The binder covers a mostly helical surface on a Zn-ribbon-containing, possibly RNA-binding protein from Rikenellaceae, where nonpolar side chains lie among charged and polar ones. The binder is an antibody Fv, with its heavy chain (HC) and light chain (LC) each numbered sequentially. All structures here are computed, and every effect on binding is a prediction, not a measurement.

Target: MLMGDLLEEFFKRPYIAAKVAEGKLPDTWREIVGDRAADVTTELRLEKHILYVRIQSSVLRSELFYQREALKEEINRRSGVRLVNAVIIR

Starting design: VH: QVQLVQSGAEVKKPGASVKVSCKAFGYISTLSSMHWVRQAPGQGLEWVGWILIGPGVTKYAQKFQGRVTMTRDTSISTAYMELSRLRSDDTAVYYCARTNILAALGEDGVWGQGTMVTVSS VL: DIQMTQSPSSVSASVGDRVTIACRASQDIDNDLNWYQQRPGKAPQLLIYAASYLKSGVPSRFSGSGSGTDFTLTINSLQPEDFATYYCQQVDDYPLTFGGGTKLEIK

Folding the sequences together gives this model.
Amino acid sequence: MLMGDLLEEFFKRPYIAAKVAEGKLPDTWREIVGDRAADVTTELRLEKHILYVRIQSSVLRSELFYQREALKEEINRRSGVRLVNAVIIR
Amino acid sequence: QVQLVQSGAEVKKPGASVKVSCKAFGYISTLSSMHWVRQAPGQGLEWVGWILIGPGVTKYAQKFQGRVTMTRDTSISTAYMELSRLRSDDTAVYYCARTNILAALGEDGVWGQGTMVTVSS
Amino acid sequence: DIQMTQSPSSVSASVGDRVTIACRASQDIDNDLNWYQQRPGKAPQLLIYAASYLKSGVPSRFSGSGSGTDFTLTINSLQPEDFATYYCQQVDDYPLTFGGGTKLEIK
Repeated sequence: MLMGDLLEEFFKRPYIAAKVAEGKLPDTWREIVGDRAADVTTELRLEKHILYVRIQSSVLRSELFYQREALKEEINRRSGVRLVNAVIIR
Repeated sequence: QVQLVQSGAEVKKPGASVKVSCKAFGYISTLSSMHWVRQAPGQGLEWVGWILIGPGVTKYAQKFQGRVTMTRDTSISTAYMELSRLRSDDTAVYYCARTNILAALGEDGVWGQGTMVTVSS
Repeated sequence: DIQMTQSPSSVSASVGDRVTIACRASQDIDNDLNWYQQRPGKAPQLLIYAASYLKSGVPSRFSGSGSGTDFTLTINSLQPEDFATYYCQQVDDYPLTFGGGTKLEIK
């Protein structure tokens, strides 16, 4: 195995982990916010490390809006990678 | 499991202030909210407000706006509710209750034991 | 403020009976309604959230139904531990108001 092969495999690990984490995002979201909030989440879209969230409940939207930083931190912690840089609640 | 332990009963005179504490034992995430609910003797439950543990943002029922202040100290896992300009109809048991997200009060089965505040001359 | 009206204010029943408690909201609250049980001298405990979902560990003899403005809590085959006061609470808009309560008494 060449040194270049070892370096390529090393760099693939973060990419693969990010793809796995992105695929699990709906499950991660439900674990963090609970079933009720997840059930009224009508959009959960990750684009360029920005997570766009649409919530059908005004009370839940208000609480989640003020929790944007905590949500980002918890998503990244459970994902094991820096998946999200910002959360937009609408 | 999280447990919430509140400060002891208080007797106050009209016009004074009271500050009730609610200390959490066990894990408290930054996504937690702490609600305060009161119950006058022989009466129903009344929502006072909440504080979001992470950002420290508060929301109060309109009737308490200007008299209530909710704070927290994350270093000792404690939330506080202070009620000022007390009057006799503020006599009640004050409960704290935690939720992870505003789905339901005490969704994790976590309510404090209550703090009796008596306001009398 | 959204007003929550519970009826009846009290009910007397025997062990084994079926009891239904009503809660009416002053405006459409979708299914954003919780039910709580409070035993004398104790903090309230959540029974049902989102109108019809039982909290983990709550006996299946409890059930909730309704949406919009009219909601019911039903207790089938009452047990001795079910004699308590029951509250509904809307979580649709601030302030998060409770109903006036329904006291369930033995006899």

## Step 1: HC S33R

HC Ser33, in CDR-H1, just grazes target Glu63. Does S33R strengthen binding to the target?

Result: No, predicted binding gets far weaker, and the starting design remains the incumbent. The variant has no reliable pose. Arginine could pair with glutamate, but its bulk probably does not fit here.

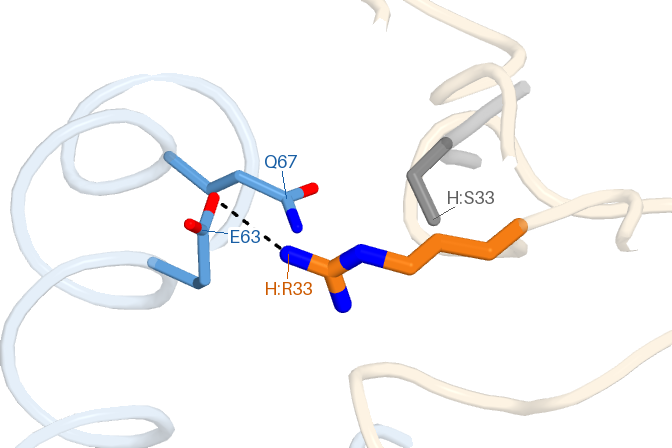
HC S33R near target Glu63 and Gln67, with the old side chain gray, the new one orange and target residues blue. Dashes in these pictures mark polar contacts in a single prediction; only those that persist from model to model count as bonds in the text.

## Step 2: HC L31Y and LC N31E

HC Leu31, in CDR-H1, rests against target Gln67, Ala70, Leu71 and Glu74, and its backbone hydrogen-bonds to that glutamine. LC Asn31, in CDR-L1, hydrogen-bonds to target Arg36. Does combining HC L31Y with LC N31E sacrifice binding strength?

Result: Yes, predicted strength is sacrificed, so both are dropped. The variant cannot be placed with confidence. Burying tyrosine's hydroxyl may be costly, but either replacement could be responsible.

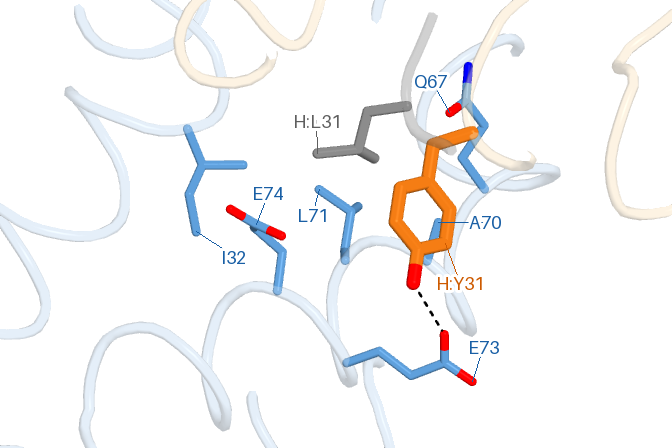
HC L31Y with target Ile32, Gln67, Ala70, Leu71, Glu73 and Glu74.

## Step 3: HC S33N

HC Ser33 still makes only slight contact with target Glu63. True or false: S33N strengthens binding.

Result: False; predicted binding is essentially unchanged, and serine stays. Asparagine hydrogen-bonds to target Glu63, while the HC Leu102 backbone loses its own bond to that residue. The gain and loss may cancel.

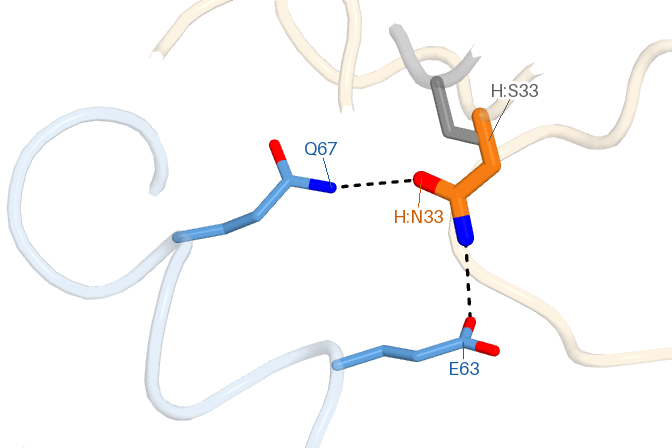
HC S33N beside target Glu63 and Gln67.

## Step 4: HC S33P

Does S33P, replacing the same HC serine next to target Glu63, strengthen binding?

Result: No, modeled binding gets weaker, and the incumbent stands. No dependable pose emerges. Proline removes a backbone hydrogen-bond donor and restricts the chain, which may distort the end of CDR-H1.

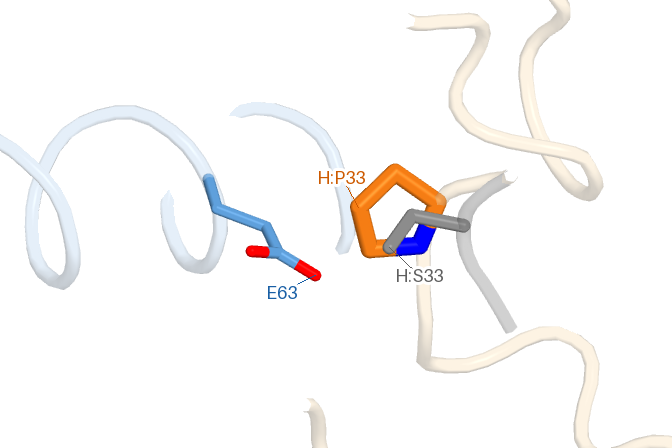
HC S33P near target Glu63, with the variant laid onto the earlier design's pose.

## Step 5: LC A50G

LC Ala50, in CDR-L2, brushes target Arg36. Does A50G sacrifice binding strength?

Result: No, predicted strength is preserved, though without a gain alanine stays. Glycine makes no lasting target contact, suggesting that the methyl group contributes little.

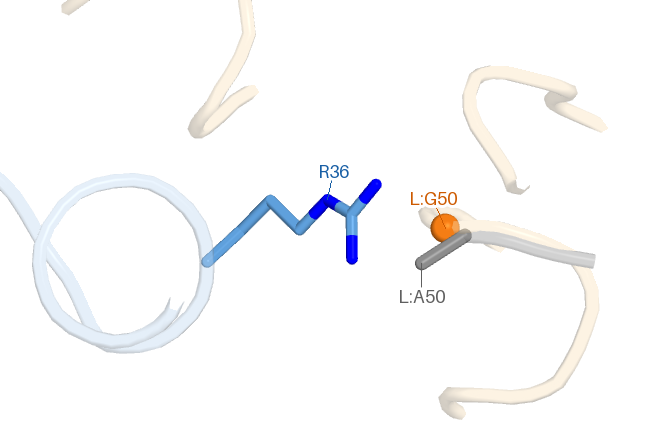
LC A50G beside target Arg36.

## Step 6: HC T30L

HC Thr30, in CDR-H1, lightly touches target Gln67 and Ala70. True or false: T30L strengthens binding.

Result: False; computed binding stays about the same, and threonine is retained. Leucine only skims target Gln67, and HC Leu102 stops packing against target Glu63. The added nonpolar bulk apparently finds no pocket.

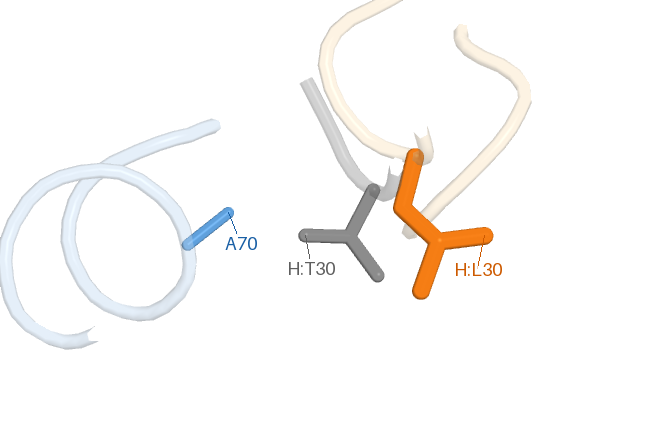
HC T30L near target Ala70.

## Step 7: HC V57L

HC Val57, in CDR-H2, lies against target Tyr66. Does V57L strengthen binding?

Result: No, binding is predicted to weaken, so valine stays. The pose is too uncertain to reveal a cause, though the longer leucine might crowd the tyrosine ring.

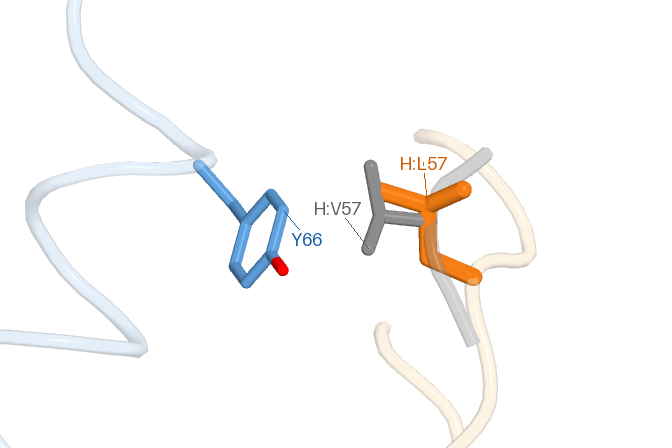
HC V57L beside target Tyr66.

## Step 8: HC L102P and HC E107A

In CDR-H3, HC Leu102 contacts target Val59 and Glu63, with a backbone hydrogen bond to the latter. HC Glu107 has no stable target contact. Does combining L102P with E107A sacrifice binding strength?

Result: No, predicted strength improves, and this variant becomes the incumbent. Proline settles against target Ala37 and Leu60, while HC Ala107 remains unengaged. The HC Ala104 backbone now hydrogen-bonds to target Glu63, and HC Leu105 meets target Arg36, although HC Leu52 leaves target Tyr66. Proline may hold the loop in a better-fitting shape, but removing the charge could also matter, so the credit belongs to the pair.

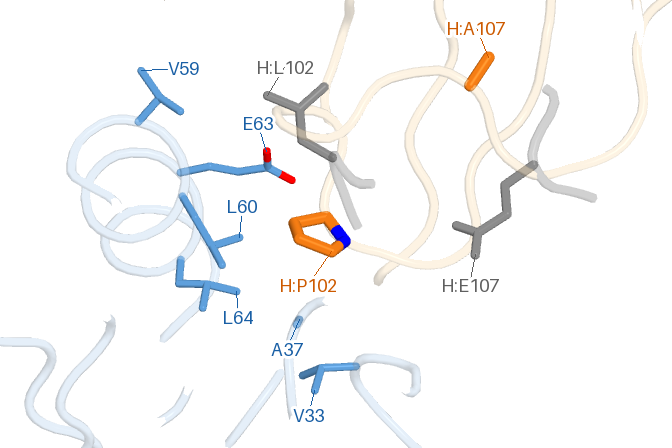
HC L102P and E107A with target Val33, Ala37, Val59, Leu60, Glu63 and Leu64.

## Step 9: HC P102L and HC A104G

HC Pro102 sits against target Ala37 and Leu60. HC Ala104 touches target Val59 and bonds through its backbone to target Glu63. True or false: P102L together with A104G strengthens binding.

Result: False; modeled binding gets weaker, and neither is kept. The pose shifts, putting leucine against target Leu64 and Gln67 and leaving glycine without a steady partner. HC Leu52 trades target Glu63 for Tyr66, and HC Leu105 loses target Arg36. New contacts, HC Trp50 with target Glu63 and LC Asp32 with target Ser57, seemingly fail to compensate. Both replacements may loosen CDR-H3, and their effects cannot be separated.

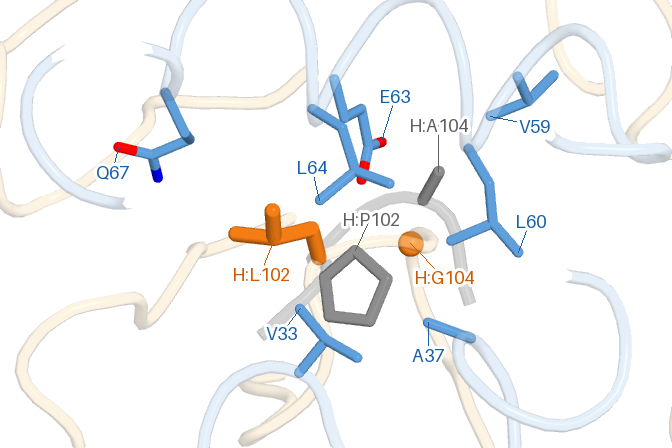
HC P102L and A104G with target Val33, Ala37, Val59, Leu60, Glu63, Leu64 and Gln67.

## Step 10: LC N31D

In the incumbent, LC Asn31 no longer holds a steady target contact. Does N31D strengthen binding?

Result: Yes, it strengthens predicted binding and is carried forward. Aspartate forms a salt bridge with target Arg36. Elsewhere, HC Pro55 gains target Tyr66 and HC Pro102 loses target Ala37. The likely benefit is a complementary charge with almost no change in size.

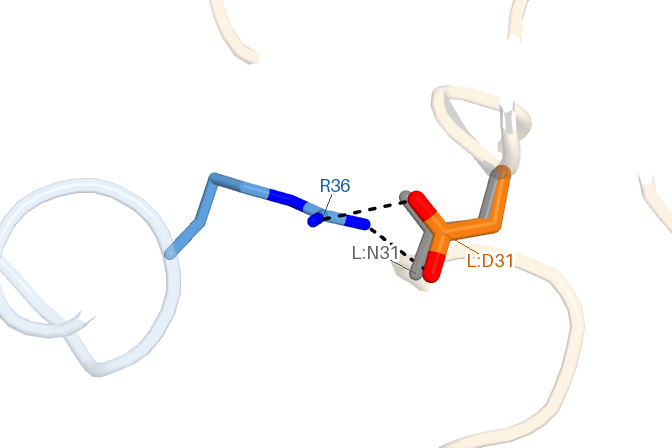
LC N31D beside target Arg36, with the old binder laid onto the new pose.

## Step 11: HC W50Y

HC Trp50, in CDR-H2, scarcely reaches target Glu63. Does W50Y sacrifice binding strength?

Result: Yes, computed strength falls, and tryptophan stays. Tyrosine makes the same faint contact, but the HC Leu31 backbone loses its hydrogen bond to target Gln67. The larger ring system may support the neighboring loop.

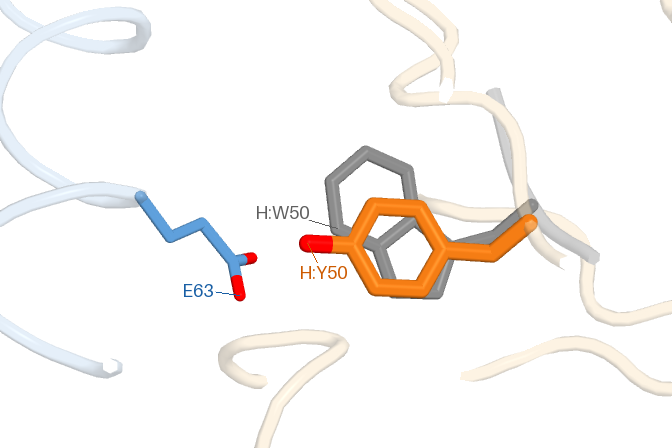
HC W50Y near target Glu63.

## Step 12: HC P102I

HC Pro102 now nestles against target Val33 and Leu60. True or false: P102I strengthens binding.

Result: False; predicted binding gets far weaker, and proline stays. Isoleucine keeps only target Leu60 as the pose shifts. The HC Ala104 backbone bond to target Glu63 disappears, as does HC Leu105's contact with target Arg36. HC Leu52 replaces HC Pro55 at target Tyr66, HC Ile101 gains target Leu64, and the LC Asp92 backbone bonds to target Ser58. Since isoleucine is also nonpolar, proline's advantage probably lies in shaping the loop.

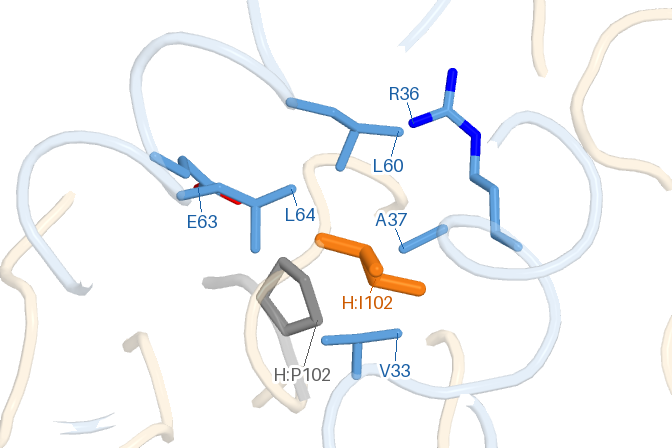
HC P102I with target Val33, Arg36, Ala37, Leu60, Glu63 and Leu64.

## Step 13: LC A50V

LC Ala50 has no persistent target contact in the incumbent. Does A50V strengthen binding?

Result: No, modeled binding gets far weaker, so alanine remains. Valine grazes target Val40, while HC Leu31 loses its backbone bond to target Gln67 and HC Pro55 leaves target Tyr66. The branched side chain may nudge the binder out of position, though that faint local contact hardly explains so large a loss.

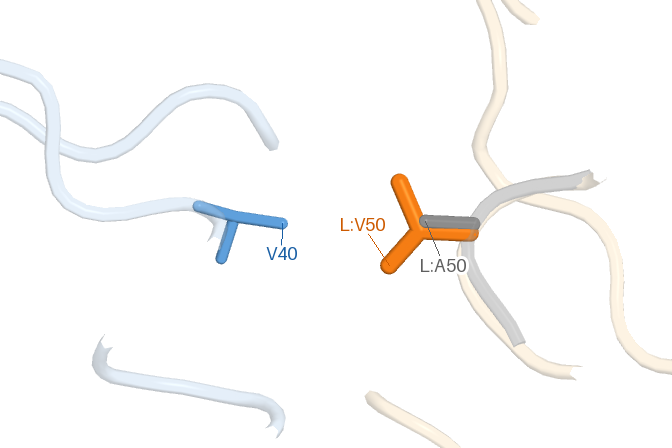
LC A50V near target Val40, with the old binder laid onto the new pose.

## Step 14: HC P55S

HC Pro55, in CDR-H2, leans on target Tyr66. Does P55S sacrifice binding strength?

Result: Yes, predicted strength drops sharply, and the incumbent stands. Serine makes no lasting contact, and HC Leu31 loses its backbone bond to target Gln67, although HC Pro102 regains target Ala37. The proline at HC position 55 likely supplies both a firm turn and a nonpolar face for the aromatic ring.

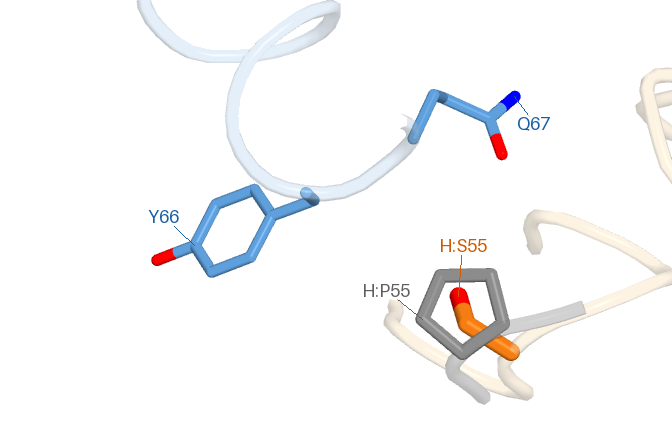
HC P55S with target Tyr66 and Gln67.

## Step 15: HC L31F

HC Leu31 contacts target Gln67, Ala70 and Leu71, with its backbone hydrogen-bonded to the glutamine. True or false: L31F strengthens binding.

Result: True, predicted binding improves, and the replacement is kept. Phenylalanine preserves those interactions and also reaches target Ile32, Val33 and Leu64, while HC Tyr27 gains contact with target Arg77. The ring appears to fill a nonpolar groove between helices. Tyrosine's hydroxyl may suit that groove less well, but the accompanying LC replacement in step 2 leaves this unsettled.

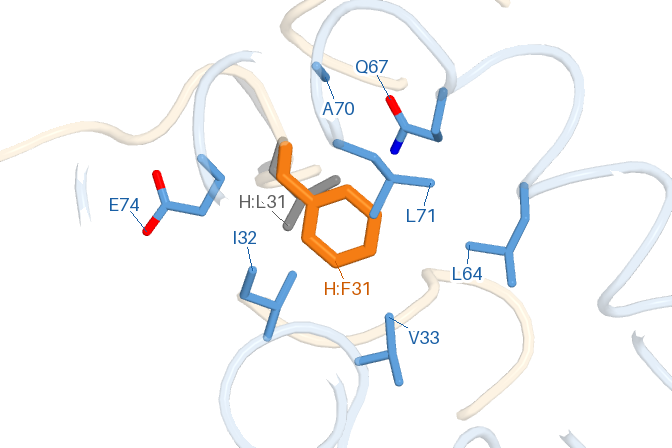
HC L31F with target Ile32, Val33, Leu64, Gln67, Ala70, Leu71 and Glu74.

## The resulting design

The best design is the incumbent after step 15, carrying HC L31F, L102P and E107A with LC N31D. Its predicted binding is far better than the starting design's, with moderate confidence in the modeled interface.

Final design: VH: QVQLVQSGAEVKKPGASVKVSCKAFGYISTFSSMHWVRQAPGQGLEWVGWILIGPGVTKYAQKFQGRVTMTRDTSISTAYMELSRLRSDDTAVYYCARTNIPAALGADGVWGQGTMVTVSS VL: DIQMTQSPSSVSASVGDRVTIACRASQDIDDDLNWYQQRPGKAPQLLIYAASYLKSGVPSRFSGSGSGTDFTLTINSLQPEDFATYYCQQVDDYPLTFGGGTKLEIK

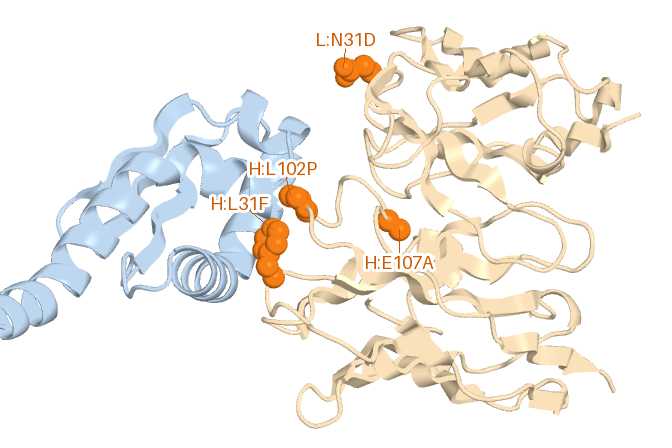
The whole final complex, with the target pale blue, the binder pale orange and side chains that differ from the start as orange spheres.

## What this target wants

The predictions favor a large nonpolar ring at HC position 31, reaching target Ile32, Val33, Leu64 and Leu71 while its backbone bonds to target Gln67. Nearby, polar HC Tyr27, Ser29 and Thr30 hydrogen-bond along the target's charged patch of Glu73, Glu74 and Arg77.

In CDR-H3 they favor HC Pro102, adopted alongside HC Ala107. Nonpolar HC Ile101, Pro102 and Leu105 together cover target Val33 and Leu60, and the backbones of HC Ala103 and Ala104 bond to target Glu63. Target Tyr66 suits the compact, nonpolar HC Pro55 and Val57, while target Arg36 suits the paired negative charges of LC Asp31 and Asp32.

The predictions also favor keeping HC Trp50, a small polar residue at HC position 33, and alanine or glycine at LC position 50, despite their scant direct contact. They argue against arginine or proline at HC position 33, valine at LC position 50, leucine at HC position 57, and giving up either HC Pro55 or HC Pro102.